# A nanobody against an N-acetyltransferase, residue by residue

## The target and its site

The target is an N-acetyltransferase, a member of a large family of enzymes that transfer an acetyl group from acetyl-CoA to an amine. The sequence may be one domain of the full protein.

Target sequence: MRQIIYNDSERMKCWAAEHYHDAAVDDDSHTLGLEVDNKLICVVLYNGFTRHACSMHIVTDGLKRWADKRFLTAAFAYPFIQLGLNRVTAFVPASNTAALMLDMRLGFQPEGRMIEALEDDDLIVLGMLRRHCKWIDERYRHGR

The site on the target combines greasy and charged residues. Helices supply T97, L100, M101, M104, R105, R131 and H132. Strands supply Q109, P110, R113, I124 and L129, and loops add A94 and F108. L100, M101, M104, P110 and I124 offer nonpolar surface, while the arginines offer positive charge.

The binder is a nanobody, a single antibody domain that makes contact through three loops (CDR1, CDR2 and CDR3) and, here, through part of its framework. Its residues are numbered sequentially along the chain, not by an antibody scheme.

Starting binder: EVQLVESGGGLVQAGGSLRLSCVASGITISNNLMAWYRQPPGNERDWVATIVKDSTYYADSVKGRFTVSRDNAKNTLYLQMNSLEPEDTATYYCWDLKSNIWGQGTLVTVSS

In the starting pose, the binder's framework residue E44 formed a salt bridge with the target's R131, and W47 lay against M101, M104 and R105. From CDR2, T50 and Y57 both touched M101. From CDR3, W95 covered M104 and P110, and L97 reached L100 and I124.

Every structure and every effect described here was computed by a structure prediction model; nobody has measured binding. Each round made one or more substitutions in the reference, meaning the best design so far, and compared the result with it.

## Three loops, and the CDR3 contact with L100 and I124

The first round combined L33I in CDR1, V52Y in CDR2 and L97F in CDR3. In the reference, L33 made slight contact with the target's T97, L100 and M104, and V52 grazed T97. L97 sat against L100 and I124, and its backbone hydrogen-bonded to R113. With all three substitutions made, recognition of the target was predicted to deteriorate greatly, so the reference stayed as it was. The model reached no pose it could trust, so the new contacts are unknown, and the loss can't be assigned to any one of the three.

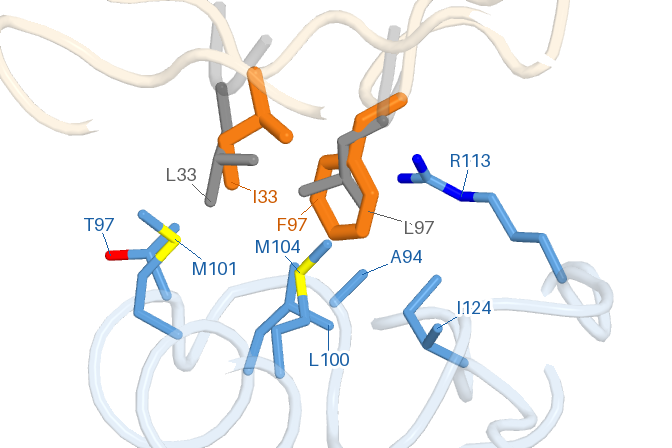
Close-up of L33I and L97F, with the old side chains gray, the new ones orange and the target's residues, including T97, L100, M104 and I124, blue. In every panel, a dashed line is a polar contact in that particular model; the text counts only contacts that most of the models share.

The next round made L97S alone, at the CDR3 residue that touched L100 and I124. Predicted affinity after L97S stood below that of the reference, which was kept. S97 held the backbone hydrogen bond to R113 but lost both nonpolar contacts. The binder also shifted: L33 now met L100 and P110, while W47 lost M101 and E44 lost H132. Serine is probably too small and too polar to replace what leucine gave here.

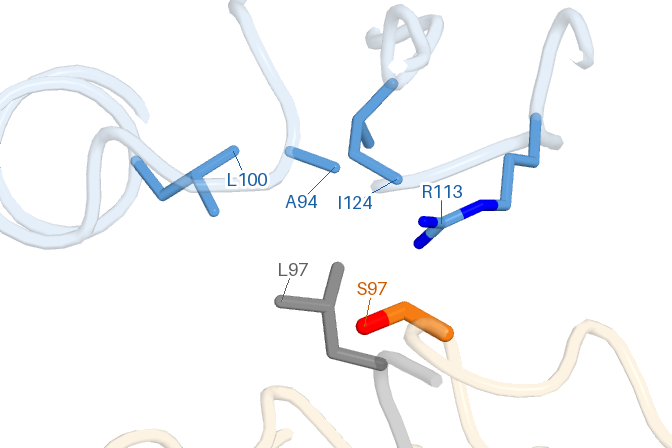
Close-up of L97S beside the target's L100, R113 and I124.

## CDR2 over M101

T50 lies in CDR2 and rested against the target's M101. The substitution was T50I. Applied to this binder, it was predicted to be strongly detrimental to binding the target, and it was not carried forward. No reliable pose emerged, so the contacts can't show why. Isoleucine is nonpolar where threonine carries a hydroxyl, and that loss of polarity may matter.

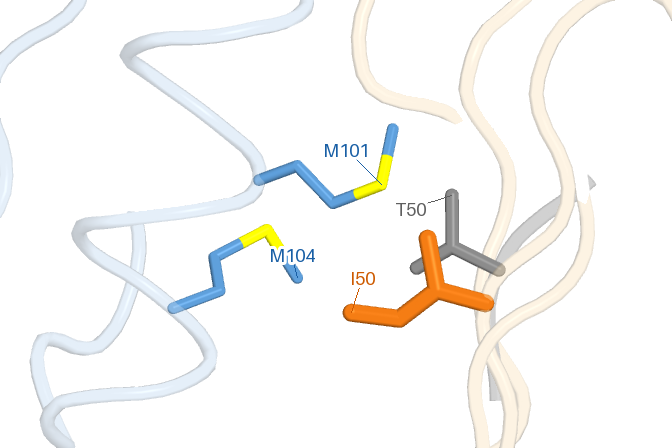
Close-up of T50I beside the target's M101 and M104.

Y57, also in CDR2, touched the same M101. The round tested Y57M. The binder with Y57M was expected to bind the target about as avidly as the reference, which remained unchanged. M57 kept M101 and added R105. Elsewhere, L33 gained T97 and L100, and T50 gained M104, while W47 lost M101. Methionine is long and nonpolar, so it can plausibly stand in for tyrosine against another methionine.

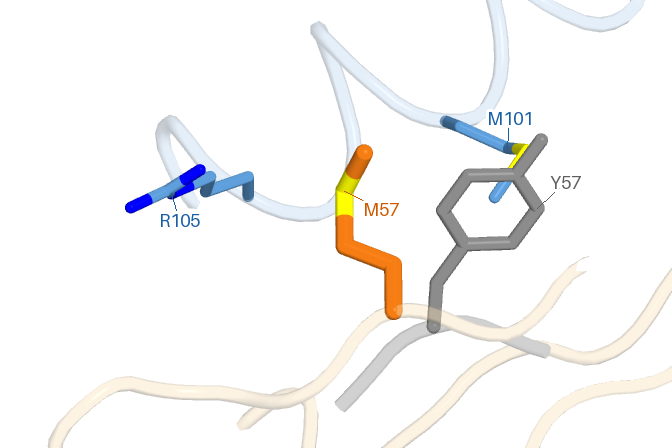
Close-up of Y57M beside the target's M101 and R105.

## CDR3 and CDR2 at either end of the site

The following round returned to L97, still in contact with L100 and I124 and still bonded through its backbone to R113, with L97Y. Recognition of the target was predicted to deteriorate greatly, and the reference stood. The model gave no dependable pose. Tyrosine is much bulkier than leucine, and the space may not admit it, though this remains a guess.

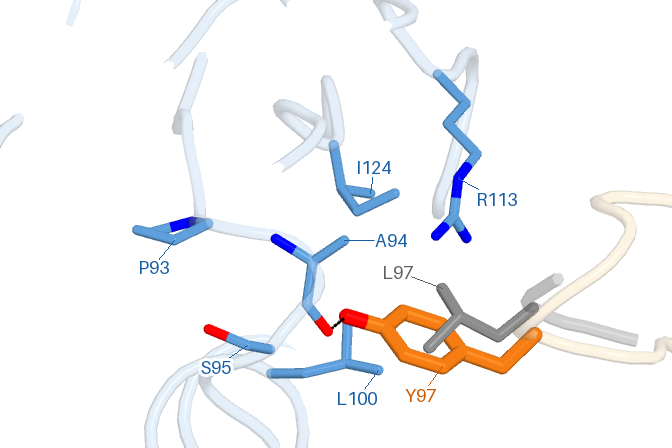
Close-up of L97Y beside the target's A94, L100, R113 and I124.

V52, in CDR2, made only slight contact with the target's T97. The round made V52L. Predicted affinity after V52L stood below that of the reference, so valine was retained. Again no trustworthy pose resulted. Leucine adds nonpolar bulk but nothing polar to offer a threonine, which may be part of the reason.

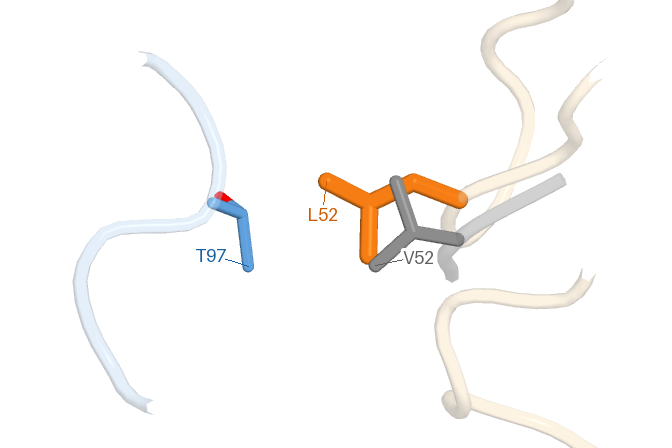
Close-up of V52L beside the target's T97.

Another round joined L33I + Y57I + L97M. In the reference, L33 lightly touched T97, L100 and M104, Y57 met M101, and L97 held its contacts with L100, I124 and R113. Together the substitutions were predicted to be strongly detrimental to binding the target, and none was kept. There was no confident model to inspect, and the round doesn't show which change did the harm.

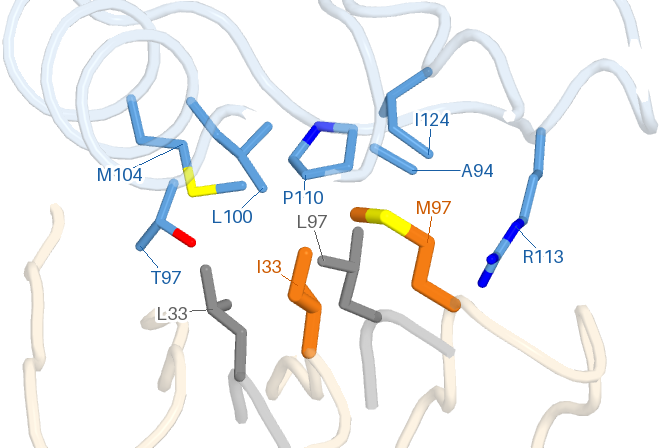
Close-up of L33I and L97M beside the target's T97, L100, M104, R113 and I124.

Next came L97Q, replacing the same leucine and its contacts with L100 and I124. The binder with L97Q was expected to bind the target more avidly than the reference, and it became the new reference. Q97's side chain hydrogen-bonded to the backbone of A94, while its own backbone kept the bond to R113 and the residue still touched I124. L33 gained L100 and Y37 gained Q109, though W47 lost M101. Glutamine is polar yet long, so it probably gained a hydrogen bond without giving up all of its nonpolar contact.

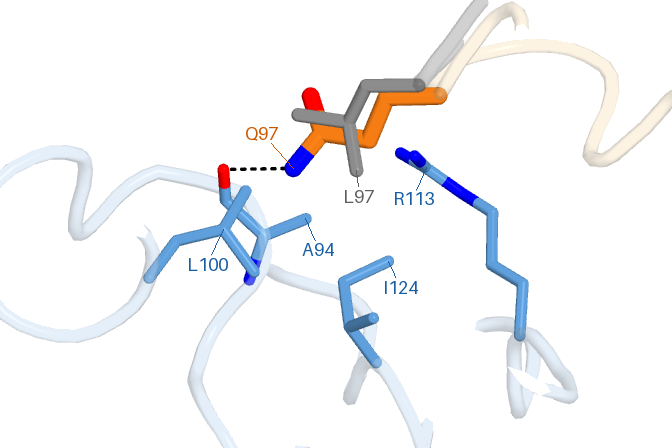
Close-up of L97Q beside the target's A94, L100, R113 and I124.

## CDR1 against the target's helix

With Q97 in place, the next round made A35L in CDR1. A35 only just met the target's M104. Recognition of the target was predicted to deteriorate greatly, and alanine stayed. No reliable pose was found. Leucine is far larger than alanine, and there may be no room for it near M104.

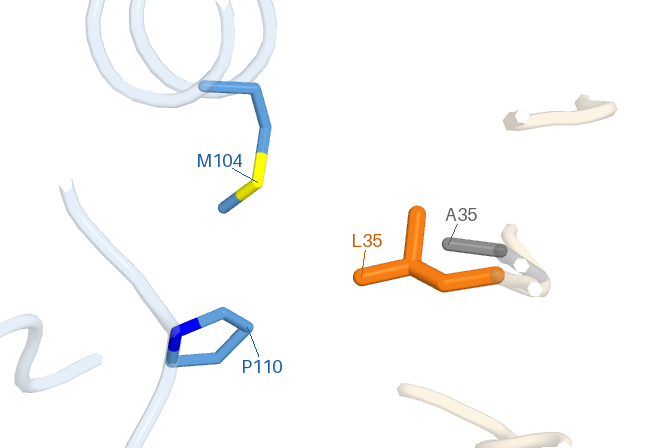
Close-up of A35L beside the target's M104 and P110.

L33, also in CDR1, now rested against L100. The substitution was L33F. Predicted affinity after L33F stood about level with that of the reference, so it was not carried forward. F33 spread over T97, L100, M101 and M104, and W47 regained M101. A large aromatic ring suits such a nonpolar patch, but the added contacts brought no clear predicted gain by themselves.

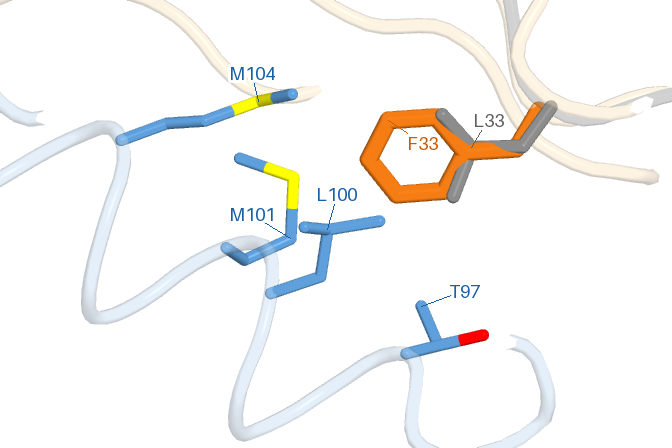
Close-up of L33F beside the target's T97, L100, M101 and M104.

## CDR2 beside T97

V52L was then tried again, this time in the binder carrying Q97. V52 still made only slight contact with T97. The substitution was predicted to be strongly detrimental to binding the target, and the reference held. L52 made the same slight contact as valine had, so the contacts don't explain the size of the loss.

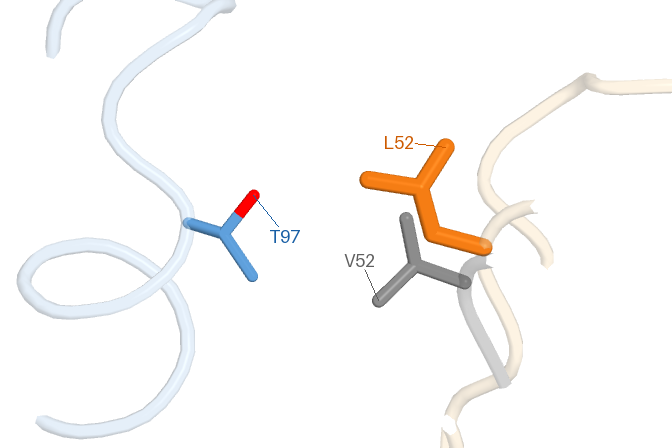
Close-up of V52L, in the binder with Q97, beside the target's T97.

The same position then received V52D, again replacing a valine that only grazed T97. The binder with V52D was expected to bind the target more avidly than the reference, and D52 joined Q97 in the new one. D52 hydrogen-bonded to T97 and rested against it, and L33 gained T97 as well. A polar side chain probably suits this threonine better than a nonpolar one.

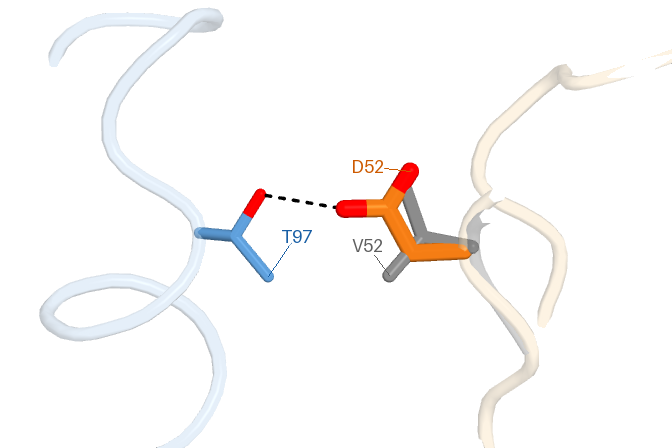
Close-up of V52D beside the target's T97.

## CDR2 and CDR3 around M101, M104 and I124

The next round combined Y57I + W95F + Q97F. In the reference, Y57 touched T97 and M101, and W95 covered M104 and P110. Q97 bonded to A94 and R113 and touched I124. Recognition of the target was predicted to deteriorate greatly, and the reference was unchanged. I57 met M101 and R105, F95 kept only P110, and F97 moved onto M104 and P110 while its backbone still bonded to R113. D52 lost its contact with T97, and N100 lost G112. The smaller ring of F95 may cover less than tryptophan did, but the round doesn't isolate it.

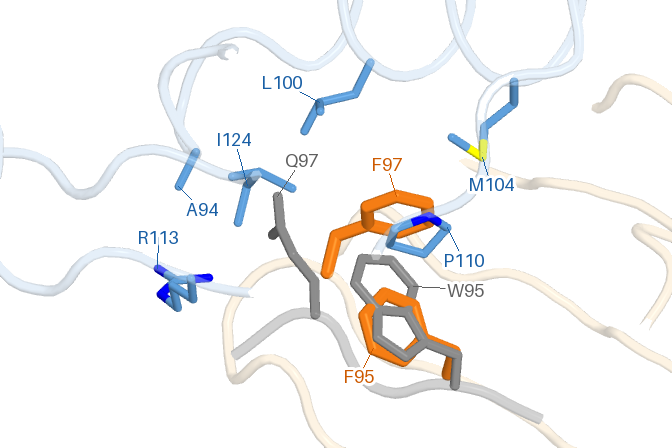
Close-up of W95F and Q97F beside the target's L100, M104, P110, R113 and I124.

Q97D followed, again at the CDR3 residue in contact with A94, R113 and I124. Predicted affinity after Q97D stood far below that of the reference, and glutamine was kept. D97 formed a salt bridge with R113, but the contacts with A94 and I124 were gone, and L33 lost T97. One new charge pair apparently didn't repay placing a charged group beside nonpolar residues.

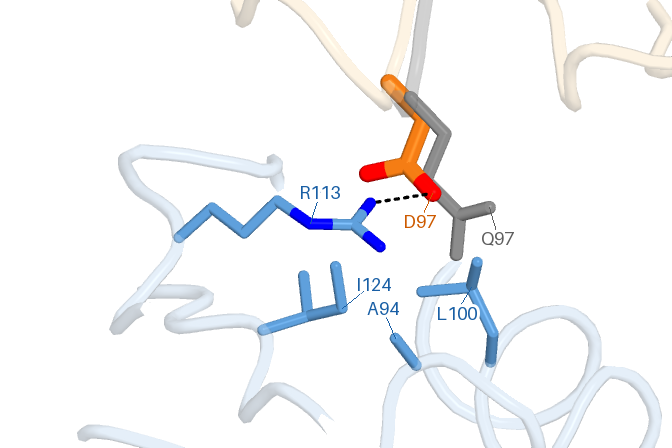
Close-up of Q97D beside the target's A94, L100, R113 and I124.

Another round joined T50I + Y57S + Y58F, all in CDR2. T50 had touched M101, Y57 had met T97 and M101, and Y58 had grazed R105. Together they were predicted to be strongly detrimental to binding the target, and the reference stood. I50 reached M101 and M104, S57 hydrogen-bonded to R105, and F58 had no lasting contact. Q97 also exchanged I124 for L100. Serine is much smaller than tyrosine, which may explain the lost reach to M101, but the blame can't be divided among the three.

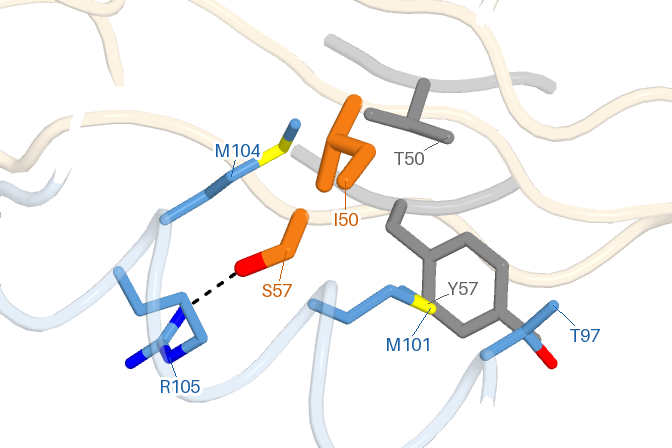
Close-up of T50I and Y57S beside the target's T97, M101, M104 and R105.

## CDR1 and CDR3 together

This round made L33F + Q97L + N100G. In the reference, L33 touched T97 and L100, Q97 bonded to A94 and R113 and met I124, and N100 lay against G112. The binder with all three was expected to bind the target more avidly than the reference, and it took over that role, still carrying D52. F33 covered T97, L100, M101 and M104. L97 regained L100 and I124 and kept its backbone bond to R113, while G100 only grazed R113. A35 gained M104, E44 gained L129 and W47 gained M101, though D52 and Y57 lost their contact with T97. The wider nonpolar contact is a likely reason, but the credit belongs to the three together.

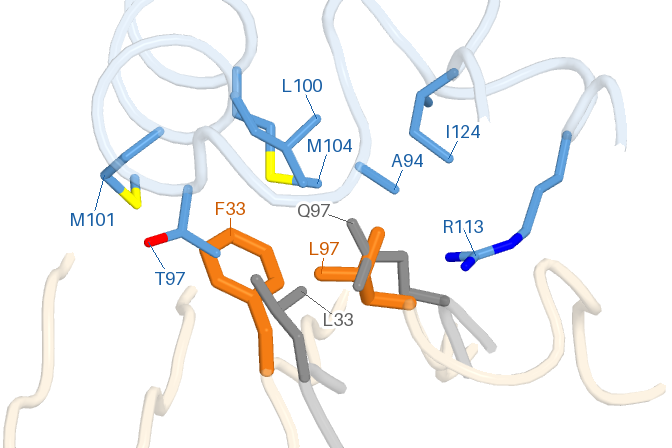
Close-up of L33F and Q97L beside the target's T97, L100, M101, M104, R113 and I124.

That binder was the overall best. It differs from the starting design by L33F, V52D and N100G, with leucine back at position 97, and its predicted affinity is far above that of the start.

Final binder: EVQLVESGGGLVQAGGSLRLSCVASGITISNNFMAWYRQPPGNERDWVATIDKDSTYYADSVKGRFTVSRDNAKNTLYLQMNSLEPEDTATYYCWDLKSGIWGQGTLVTVSS

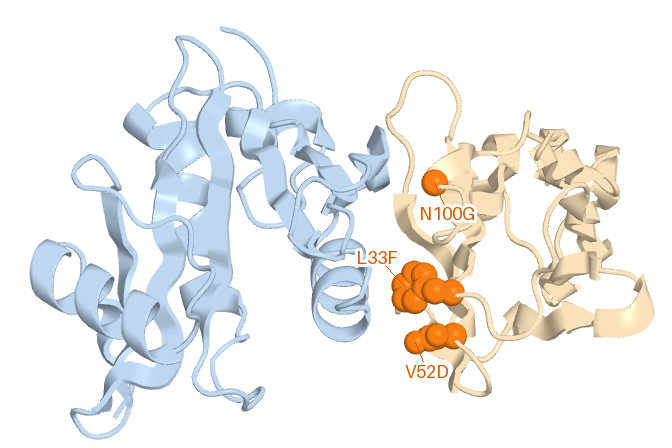
The whole final complex, with the target pale blue, the binder pale orange and the side chains that differ from the start shown as orange spheres.

## What this target wants from a binder

The predictions favor broad nonpolar contact with L100, M101, M104, P110 and I124 on the target, framed by a few well-placed polar contacts.

At position 33, a large aromatic side chain suits the nonpolar helix residues. Phenylalanine was roughly neutral alone, however, and improved the prediction only alongside other changes. Position 35 favors a small residue, since leucine there was predicted to be very costly.

Position 97 favors a medium-length side chain that is uncharged. Leucine and glutamine both served, and which is better in the final binder was not tested. Serine, tyrosine and aspartate were all predicted to be worse, while phenylalanine and methionine appeared only in losing combinations. W95 is best kept, because its one replacement came in such a combination.

Position 52 favors aspartate over valine or leucine, although D52 is not among the main contacts of the final pose. Threonine is the safer choice at position 50. Position 57 accepted tyrosine or methionine, while isoleucine and serine were seen only in combinations that did poorly. Glycine at position 100 was tried only as part of a successful trio, so its own value is unknown.

In the framework, E44 pairs with R131, D46 hydrogen-bonds to H132, and Y37, W47 and W102 cover nonpolar surface. None of these was varied, so keeping them is a caution based on their contacts. What to avoid is extra bulk at 35, a charge at 97, and a nonpolar side chain beside T97 at 52.